# Fitting a minibinder to an Oceanospirillaceae heme-binding protein

An exposed stretch of backbone needs hydrogen-bond partners, a hydrophobic side chain needs cover, and a charged group needs either water or a compensating partner. The site considered here, on a heme-binding protein from Oceanospirillaceae, posed all three problems to an 81-residue minibinder. The structures and outcomes that follow are computed predictions, untested by experiment.

Target sequence: MTTLIQTLHELSCDSALTMIQAAKQKAEQLGLAICVSVVGPQGLPLASIRMNGAPLHSITLAEDKAYTAVSFKRPTHEWDERLASQPKVQQALATRDRFTMLGGGLPIRLTLSSALTTDSELTTSLEFTPGSNSIGSLTESTVLVGAVGVSGGSVQQDIECAEAAIAALLS

Starting binder sequence: SERFTEEVEFRYNGQRYLAEVIYVVDKEERRIKALVLFENLDRKNPYRVDASLIDVGYEDPNITAEQIVKGLVRIAVRDLQ

Here is the predicted structure of the unmutated complex.
């Protein structure tokens, strides 16, 4: 039977505001003024901020990082390695509106499971191969709920602020 | 609810990784919320390769930190495939 509809799970706007505040606090600790953009799973904006003094180009860079991360479901810094051997694809994507390879965009994926696997195999070693049964229970579901983009520092600092934003969702 | 941070090495497809596991335990509901961040130690890439947000239950009220961390890494490794 063909499924006629799909359910989408979207990060709440209250969670997006919590993420914004955490990213801002991290930027303050690093001595930075940043822009942050949080988007839902369809790339629609949920919340954003420009810290006073953040570069003007960081406004759209943060948006593009969030959009790119949610569109391709990958951190934006991964594009450099993925396209290193594909210069024609890199050039084609570089001309697309709202695409950026600059690090600082992270997808927000949530894995939900009823029970953590704690059997003896997990307690003896952490060595995995692709497709191994030791990788994750089949009862887990992973859903993309949005993405966050940060711009205004170095690439590493932007990533750290974005990680802090996601970590704020633990509380 | 107290936040814990642990680092653990693991191997995936022969390569070494460092996992930073940040988690909070809700003992009343027997649930764990976590963020797992991976760094590939055998690559020169200066950035982390993945971030996984996890919300998971557990059965054993006496679950150990080692069991939690290893279980969370096993879940998060799915994103490397």

In the starting complex, binder strand 4 paired with the target strand running from Arg109 to Ser113. Binder strand 1 and the binder's helix engaged a long target loop around Phe128, while strands 2 and 3 faced the target's C-terminal helix. In each round, a script introduced mutations into the running best, initially the starting design.

## The binder's loops and the end of strand 4

In round 1, when p.Arg3Glu/p.Arg43Lys was introduced, the predicted verdict for binding was impairment. Binder Arg3 had hydrogen-bonded to the backbone of target Ala167 and rested against Leu170, whereas glutamate found no lasting partner. Binder Lys43 failed to keep the salt bridge to target Glu81, and strand 1 lost backbone bonds from Arg11 to the target loop. Either mutation could have been responsible, and neither was kept.

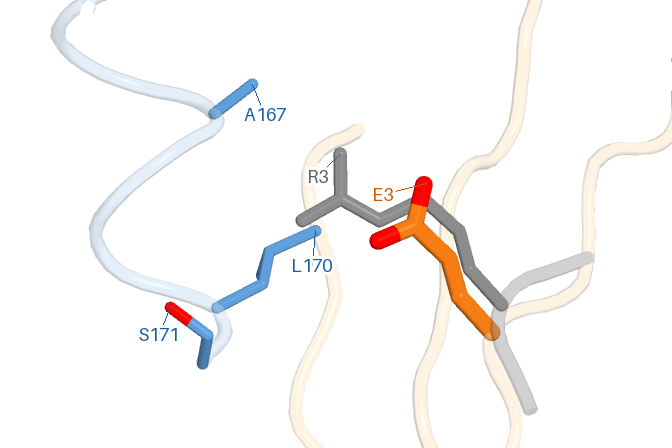
The mutation p.Arg3Glu, with the old side chain in gray, the new one in orange, and target Ala167, Leu170 and Ser171 in blue. Dashes in these pictures mark polar contacts in a single prediction; the text goes by what most predictions agree on, which may be fewer bonds.

Round 2 gave reason to expect that p.Tyr12Met/p.Gly57Thr made binding weaker. Binder Tyr12 had covered target Phe128 and Pro130, but methionine reached only Phe128. Binder Gly57 had formed backbone hydrogen bonds with target Ser113 and Leu116; threonine exchanged the Ser113 bond for one to the Ser114 backbone. Binder Asp55 also let go of Ser113, suggesting that the strand pairing had frayed.

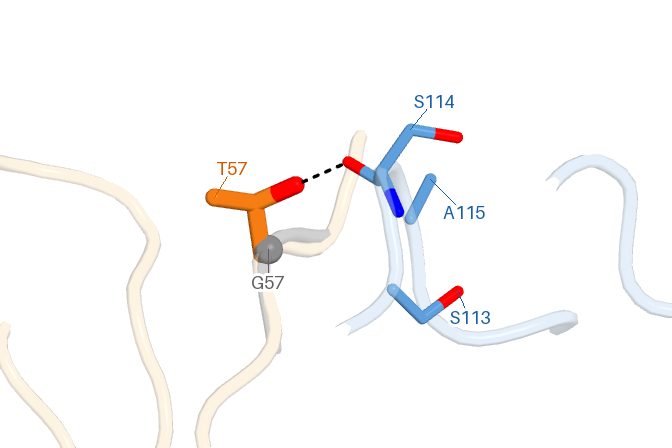
The mutation p.Gly57Thr beside target Ser113, Ser114 and Ala115.

In round 3, p.Gly57Tyr/p.Arg78His was best read as a predicted loss for binding. Binder Tyr57 lay against target Ala115 but lacked the backbone bond to Ser113. Binder Arg78 had touched target Ile135 and Gly136 and formed a salt bridge with Glu140, while the shorter, usually neutral histidine offered only a hydrogen bond to Glu140. Contacts along strand 1 also shifted.

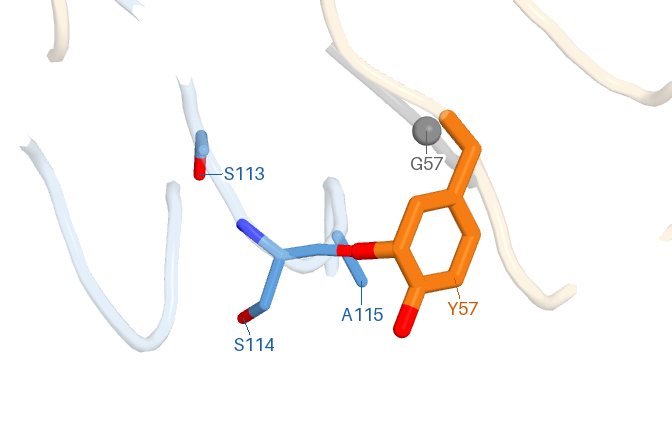
The mutation p.Gly57Tyr beside target Ser113, Ser114 and Ala115.

Applied to the running best in round 4, p.Pro46Ser/p.Gly57Lys/p.Arg74Gln strongly disfavored predicted binding. Binder Ser46 lost only a glancing contact with target Gln156, and Lys57 lacked the bond to target Ser113. Binder Arg74 had touched target Leu122 and Phe128 and bonded to the backbone of Ser134 and Gly136; glutamine merely leaned on Phe128 and Ile135. Binder Asn13 also detached, so a looser hold on the target loop may have contributed. The starting design remained the running best.

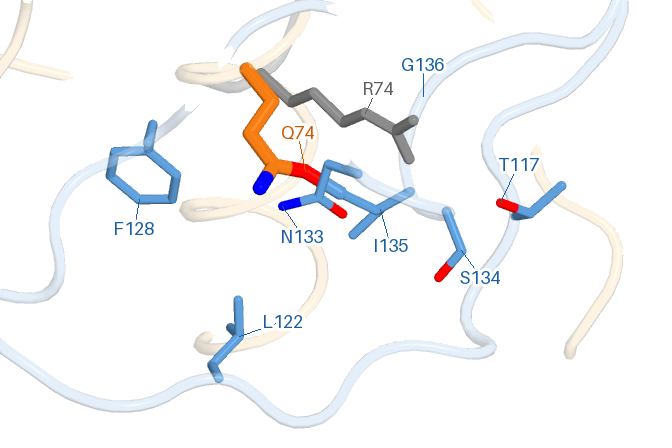
The mutation p.Arg74Gln among target Thr117, Leu122, Phe128 and Asn133 to Gly136.

## Around target Arg109

In round 5, the modelled interface after p.Asn13Asp/p.Asp50Ala/p.Val56Ala was plausibly more stable. Binder Asp13 preserved the backbone bond to target Phe128 and the contact with Pro130, while Ala56 gave up most of valine's packing. Binder Ala50 lost the salt bridge to target Arg109, but the backbone of neighboring Ala51 gained a hydrogen bond to that arginine. Exposed salt bridges often contribute little, so this exchange may have been favorable, although no mutation was tested alone. All three were carried forward.

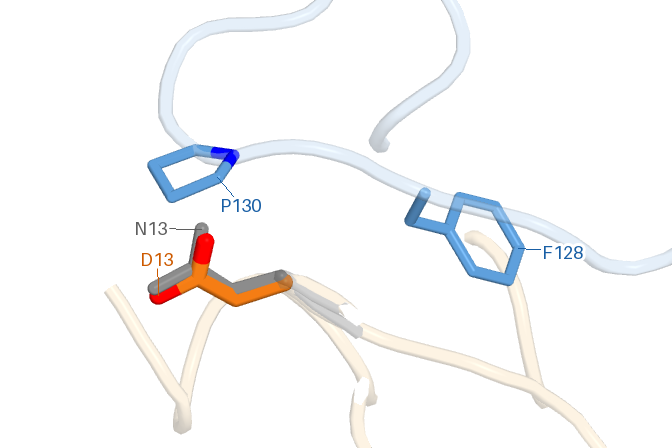
The mutation p.Asn13Asp beside target Phe128 and Pro130.

In round 6, with the binder carrying p.Ala51Val/p.Asp79Glu, its predicted affinity rose. Binder Val51 traded the newly gained hydrogen bond for hydrophobic contact with target Leu106. Binder Glu79, one methylene longer than aspartate, maintained the salt bridge to target Arg109. Covering Leu106 or easing the geometry of the charge pair may have outweighed some packing lost elsewhere. Both mutations entered the running best.

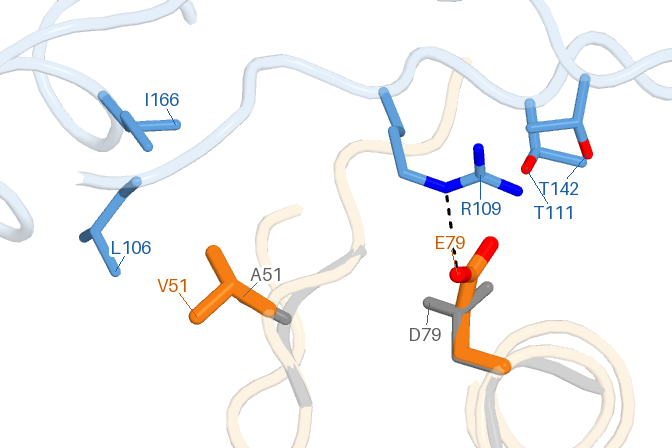
The mutations p.Ala51Val/p.Asp79Glu with target Leu106, Arg109, Thr111, Thr142 and Ile166.

## Facing the target's C-terminal helix

When round 7 introduced p.Leu35Phe/p.Gly57Glu, the computed verdict was essentially no change. Binder Phe35 added target Glu163 and Leu170 to leucine's contacts with Ile166 and Ala167. Binder Glu57 touched target Ser114 and kept the backbone bonds to Ser113 and Leu116, showing that these did not require glycine. Binder Arg31, however, lost its bond to Ser113. The broader contacts brought no net advantage, and the pair was set aside.

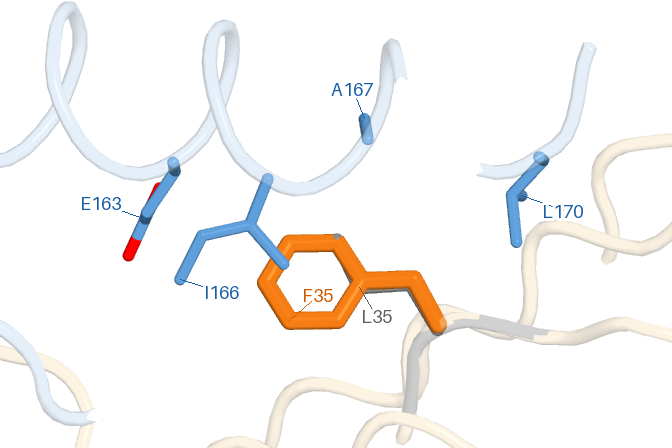
The mutation p.Leu35Phe facing target Glu163, Ile166, Ala167 and Leu170.

In round 8, there was reason to expect that p.Ala34Glu/p.Leu35Val/p.Arg78Val made binding much weaker. The variant could not be placed reliably on the target, so its contacts were unknown. Previously, binder Ala34 had grazed target Leu170, binder Leu35 had covered target Ile166 and Ala167, and binder Arg78 had reached target Ile135, Gly136 and Glu140. Added charge near a hydrophobic patch and shortened side chains were both possible causes.

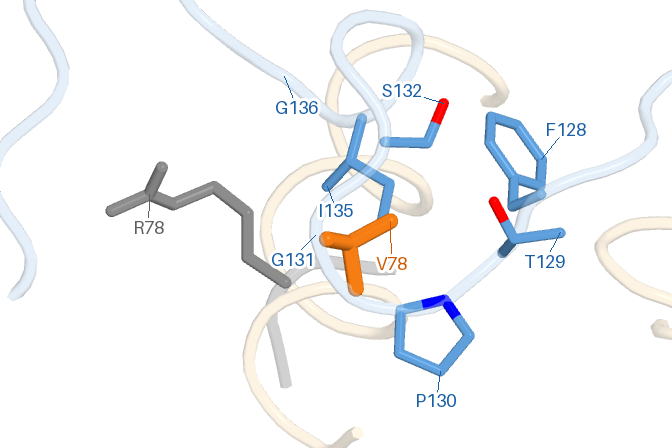
The mutation p.Arg78Val, with the variant superimposed on the earlier design's pose, near target Phe128 to Ser132, Ile135 and Gly136.

In round 9, p.Val8Ala/p.Ile22Val/p.Leu53Tyr amounted to a large predicted loss for binding. Binder Ala8 nearly lost touch with target Leu126, while Val22 still met target Leu170. Binder Tyr53 kept leucine's strand pairing and its contact with target Leu110, and also reached Leu169 and Leu170, hydrogen-bonding to the Leu169 backbone. These contacts did not readily explain so large a loss, though crowding by the ring or poorer packing within the binder might have.

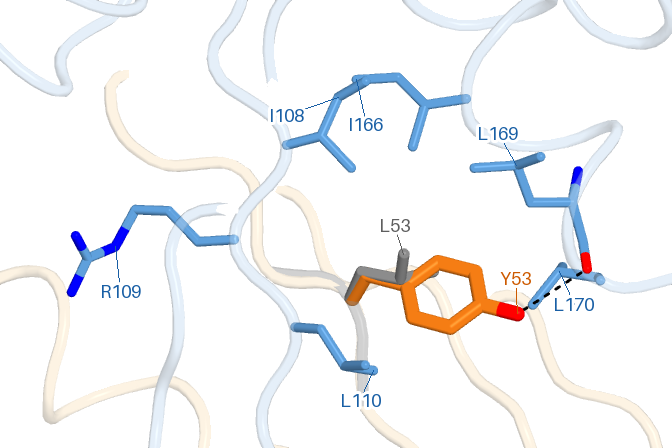
The mutation p.Leu53Tyr among target Ile108 to Leu110, Ile166, Leu169 and Leu170.

Applied to the running best in round 10, p.Ala34Gly/p.Glu39Gln favored predicted binding. Binder Gly34, like alanine, only brushed target Leu170, and position 39 had no persistent target contact before or after. Elsewhere, binder Leu35 regained target Leu170, binder Arg43 moved its salt bridge from target Glu81 to Glu78, and binder Val49 settled against that same Glu78. The benefit was therefore probably indirect. Both mutations were carried forward.

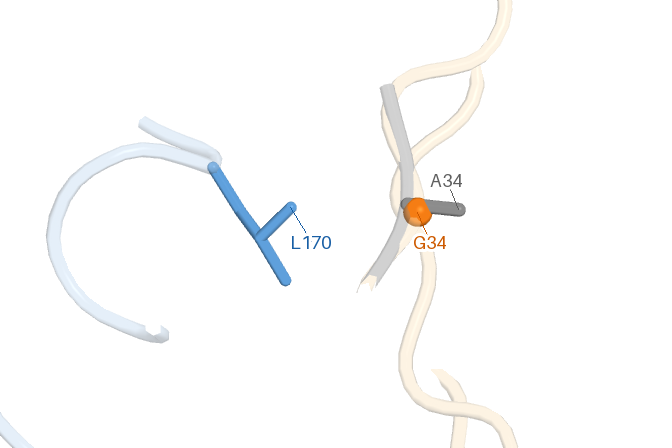
The mutation p.Ala34Gly near target Leu170.

## Along the target's long loop

In round 11, the modelled interface after p.Arg11Met/p.Glu59Val was plausibly as stable as before. Binder Met11 reproduced arginine's backbone bonds with target Leu126 and Phe128 and its contact with Glu127, consistent with a position that worked mainly through its backbone. Binder position 59 stayed at the fringe, near target Ala115. The running best was unchanged.

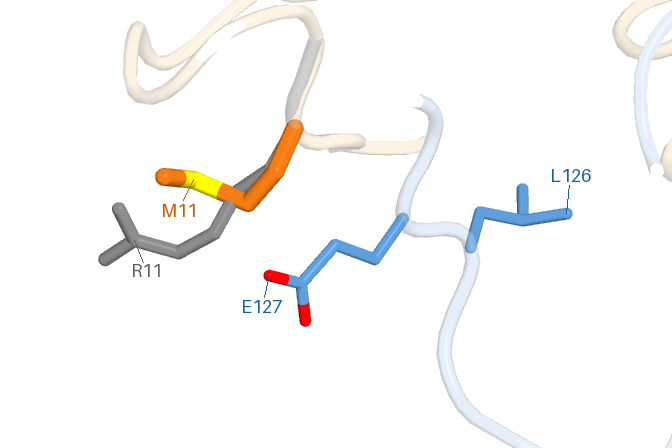
The mutation p.Arg11Met beside target Leu126 and Glu127.

In round 12, with the binder carrying p.Phe10Val/p.Lys70Ala, its predicted affinity held roughly steady. Binder Val10 still met target Leu126 and Phe128, suggesting that a smaller hydrophobic group could serve there. Binder Ala70 touched target Thr123, whereas lysine had rested on Leu126. Neither mutation was adopted.

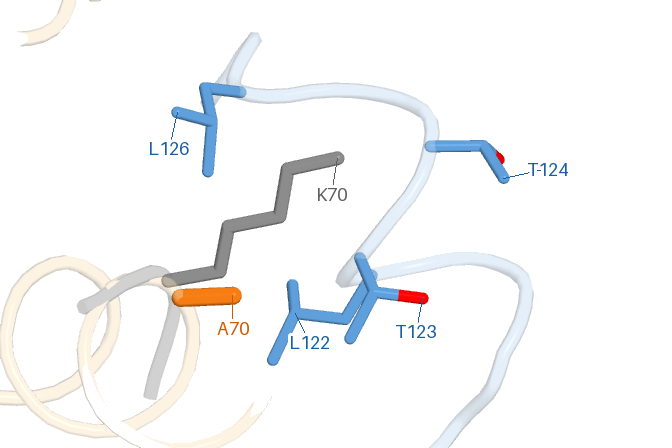
The mutation p.Lys70Ala near target Leu122, Thr123, Thr124 and Leu126.

When p.Glu66Arg/p.Ile75Lys was introduced in round 13, the predicted verdict was severe impairment. Binder position 66 made no stable target contact in either form. Binder Ile75 had lain against target Thr111 and Glu140; lysine formed a salt bridge with Glu140, hydrogen-bonded to Ser113 and the Ala115 backbone, and touched Leu116. Meanwhile, strand 1 lost packing against target Leu126, Glu127 and Phe128. Stripping water from a charged amine is costly, and the new polar bonds may not have repaid that cost.

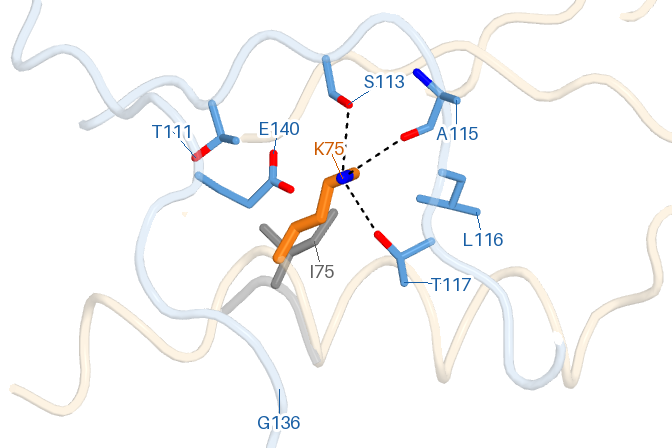
The mutation p.Ile75Lys among target Thr111, Ser113, Ala115 to Thr117, Gly136 and Glu140.

## Across the binder's sheet

Round 14 gave reason to expect that p.Val8Glu/p.Val24Ser/p.Leu35Tyr made binding far weaker. Binder Glu8 placed a charge where valine had met target Leu126, and Ser24 largely withdrew from target Leu170. Binder Tyr35 kept leucine's contacts and added target Glu163, but binder Val49 and Val51 lost their packing. Because phenylalanine at position 35 had been tolerated in round 7, added polarity across these hydrophobic positions seemed a likelier cause than ring size.

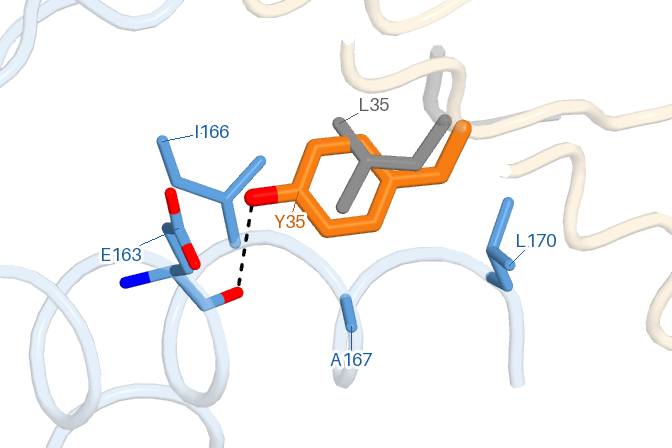
The mutation p.Leu35Tyr facing target Glu163, Ile166, Ala167 and Leu170.

In round 15, p.Leu53Phe/p.Ala56Met stood as a large loss for computed binding. Binder Phe53 kept leucine's contacts and added target Leu170, while Met56 touched target Ser113 as well as Leu116. Binder Arg31 lost its bond to target Ser113, and binder Arg43 and Val49 left target Glu78. As in round 9, a ring at position 53 accompanied a steep decline, which suggested crowding without proving it.

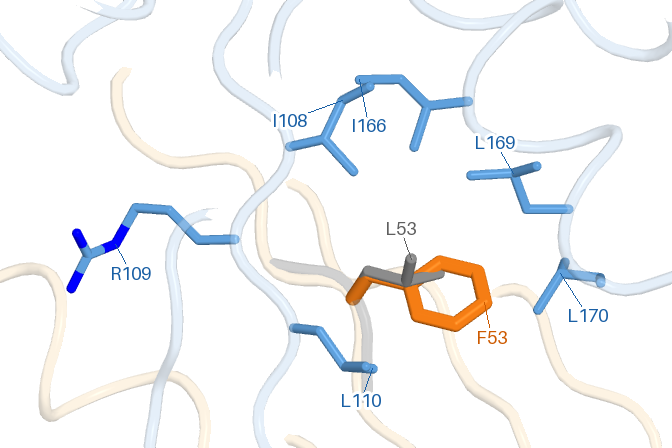
The mutation p.Leu53Phe among target Ile108 to Leu110, Ile166, Leu169 and Leu170.

Applied to the running best in round 16, p.Asp13Gly/p.Ala56Val was about neutral for predicted binding. Binder Gly13 kept the backbone bond to target Phe128 but lost Pro130. Binder Val56 recovered target Ser113 and Ala115 alongside Leu116. Both positions appeared tolerant, unless opposing effects had cancelled, and the pair was not retained.

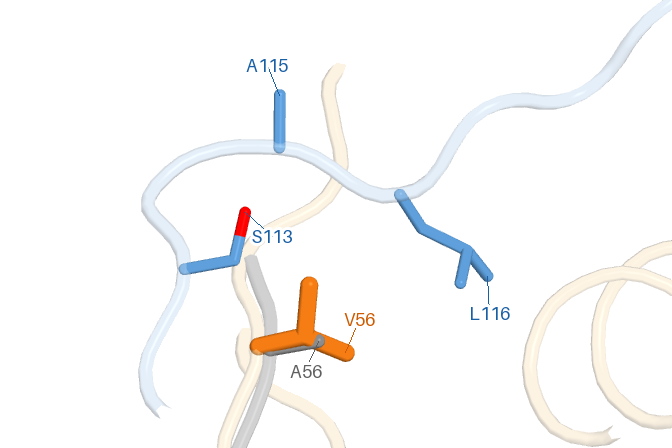
The mutation p.Ala56Val beside target Ser113, Ala115 and Leu116.

## The interface as a whole

The overall best was the design from round 10, which was predicted to bind far better than the start. It carried p.Asn13Asp/p.Ala34Gly/p.Glu39Gln/p.Asp50Ala/p.Ala51Val/p.Val56Ala/p.Asp79Glu.

Final binder sequence: SERFTEEVEFRYDGQRYLAEVIYVVDKEERRIKGLVLFQNLDRKNPYRVAVSLIDAGYEDPNITAEQIVKGLVRIAVRELQ

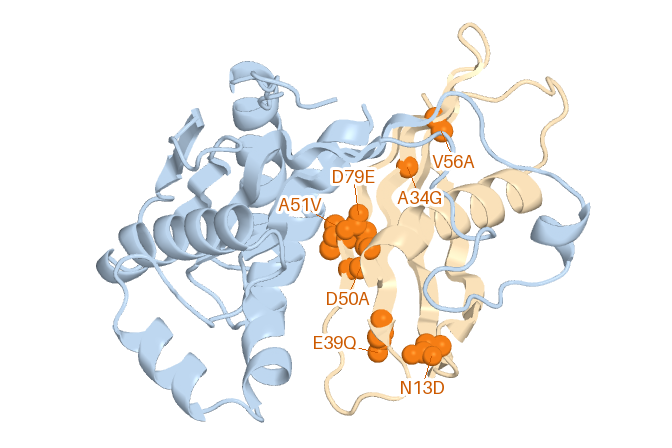
The final complex, with the target in pale blue, the binder in pale orange, and side chains that differ from the start as orange spheres.

For this target, the predictions favored backbone pairing along both edges of the binder's sheet. Binder positions 53, 55 and 57 bonded to target Arg109, Thr111, Ser113 and Leu116, while binder positions 11 and 13 bonded to target Leu126 and Phe128. Side chains at 11 and 13 could vary, and glycine or glutamate at 57 preserved the pairing.

Around that framework, the favored binder used moderately sized hydrophobic side chains: Val8 on target Leu126, Val24 and Leu35 on the target's C-terminal helix, Val51 on target Leu106, Leu53 on target Leu110 and Leu169, and Ile75 on target Thr111. It kept arginines at positions 3, 43, 74 and 78, and an acidic residue at 79 opposite target Arg109.

The predictions disfavored designs with an aromatic ring at binder position 53, lysine at 75, polar groups at 8 and 24, replacements for those arginines, or a residue at 57 that lost the bond to target Ser113. Because mutations always came in groups, each of these cautions remained an inference. Additional contacts alone were a poor guide to predicted binding, which more often favored modest side chains that left the surrounding interface intact.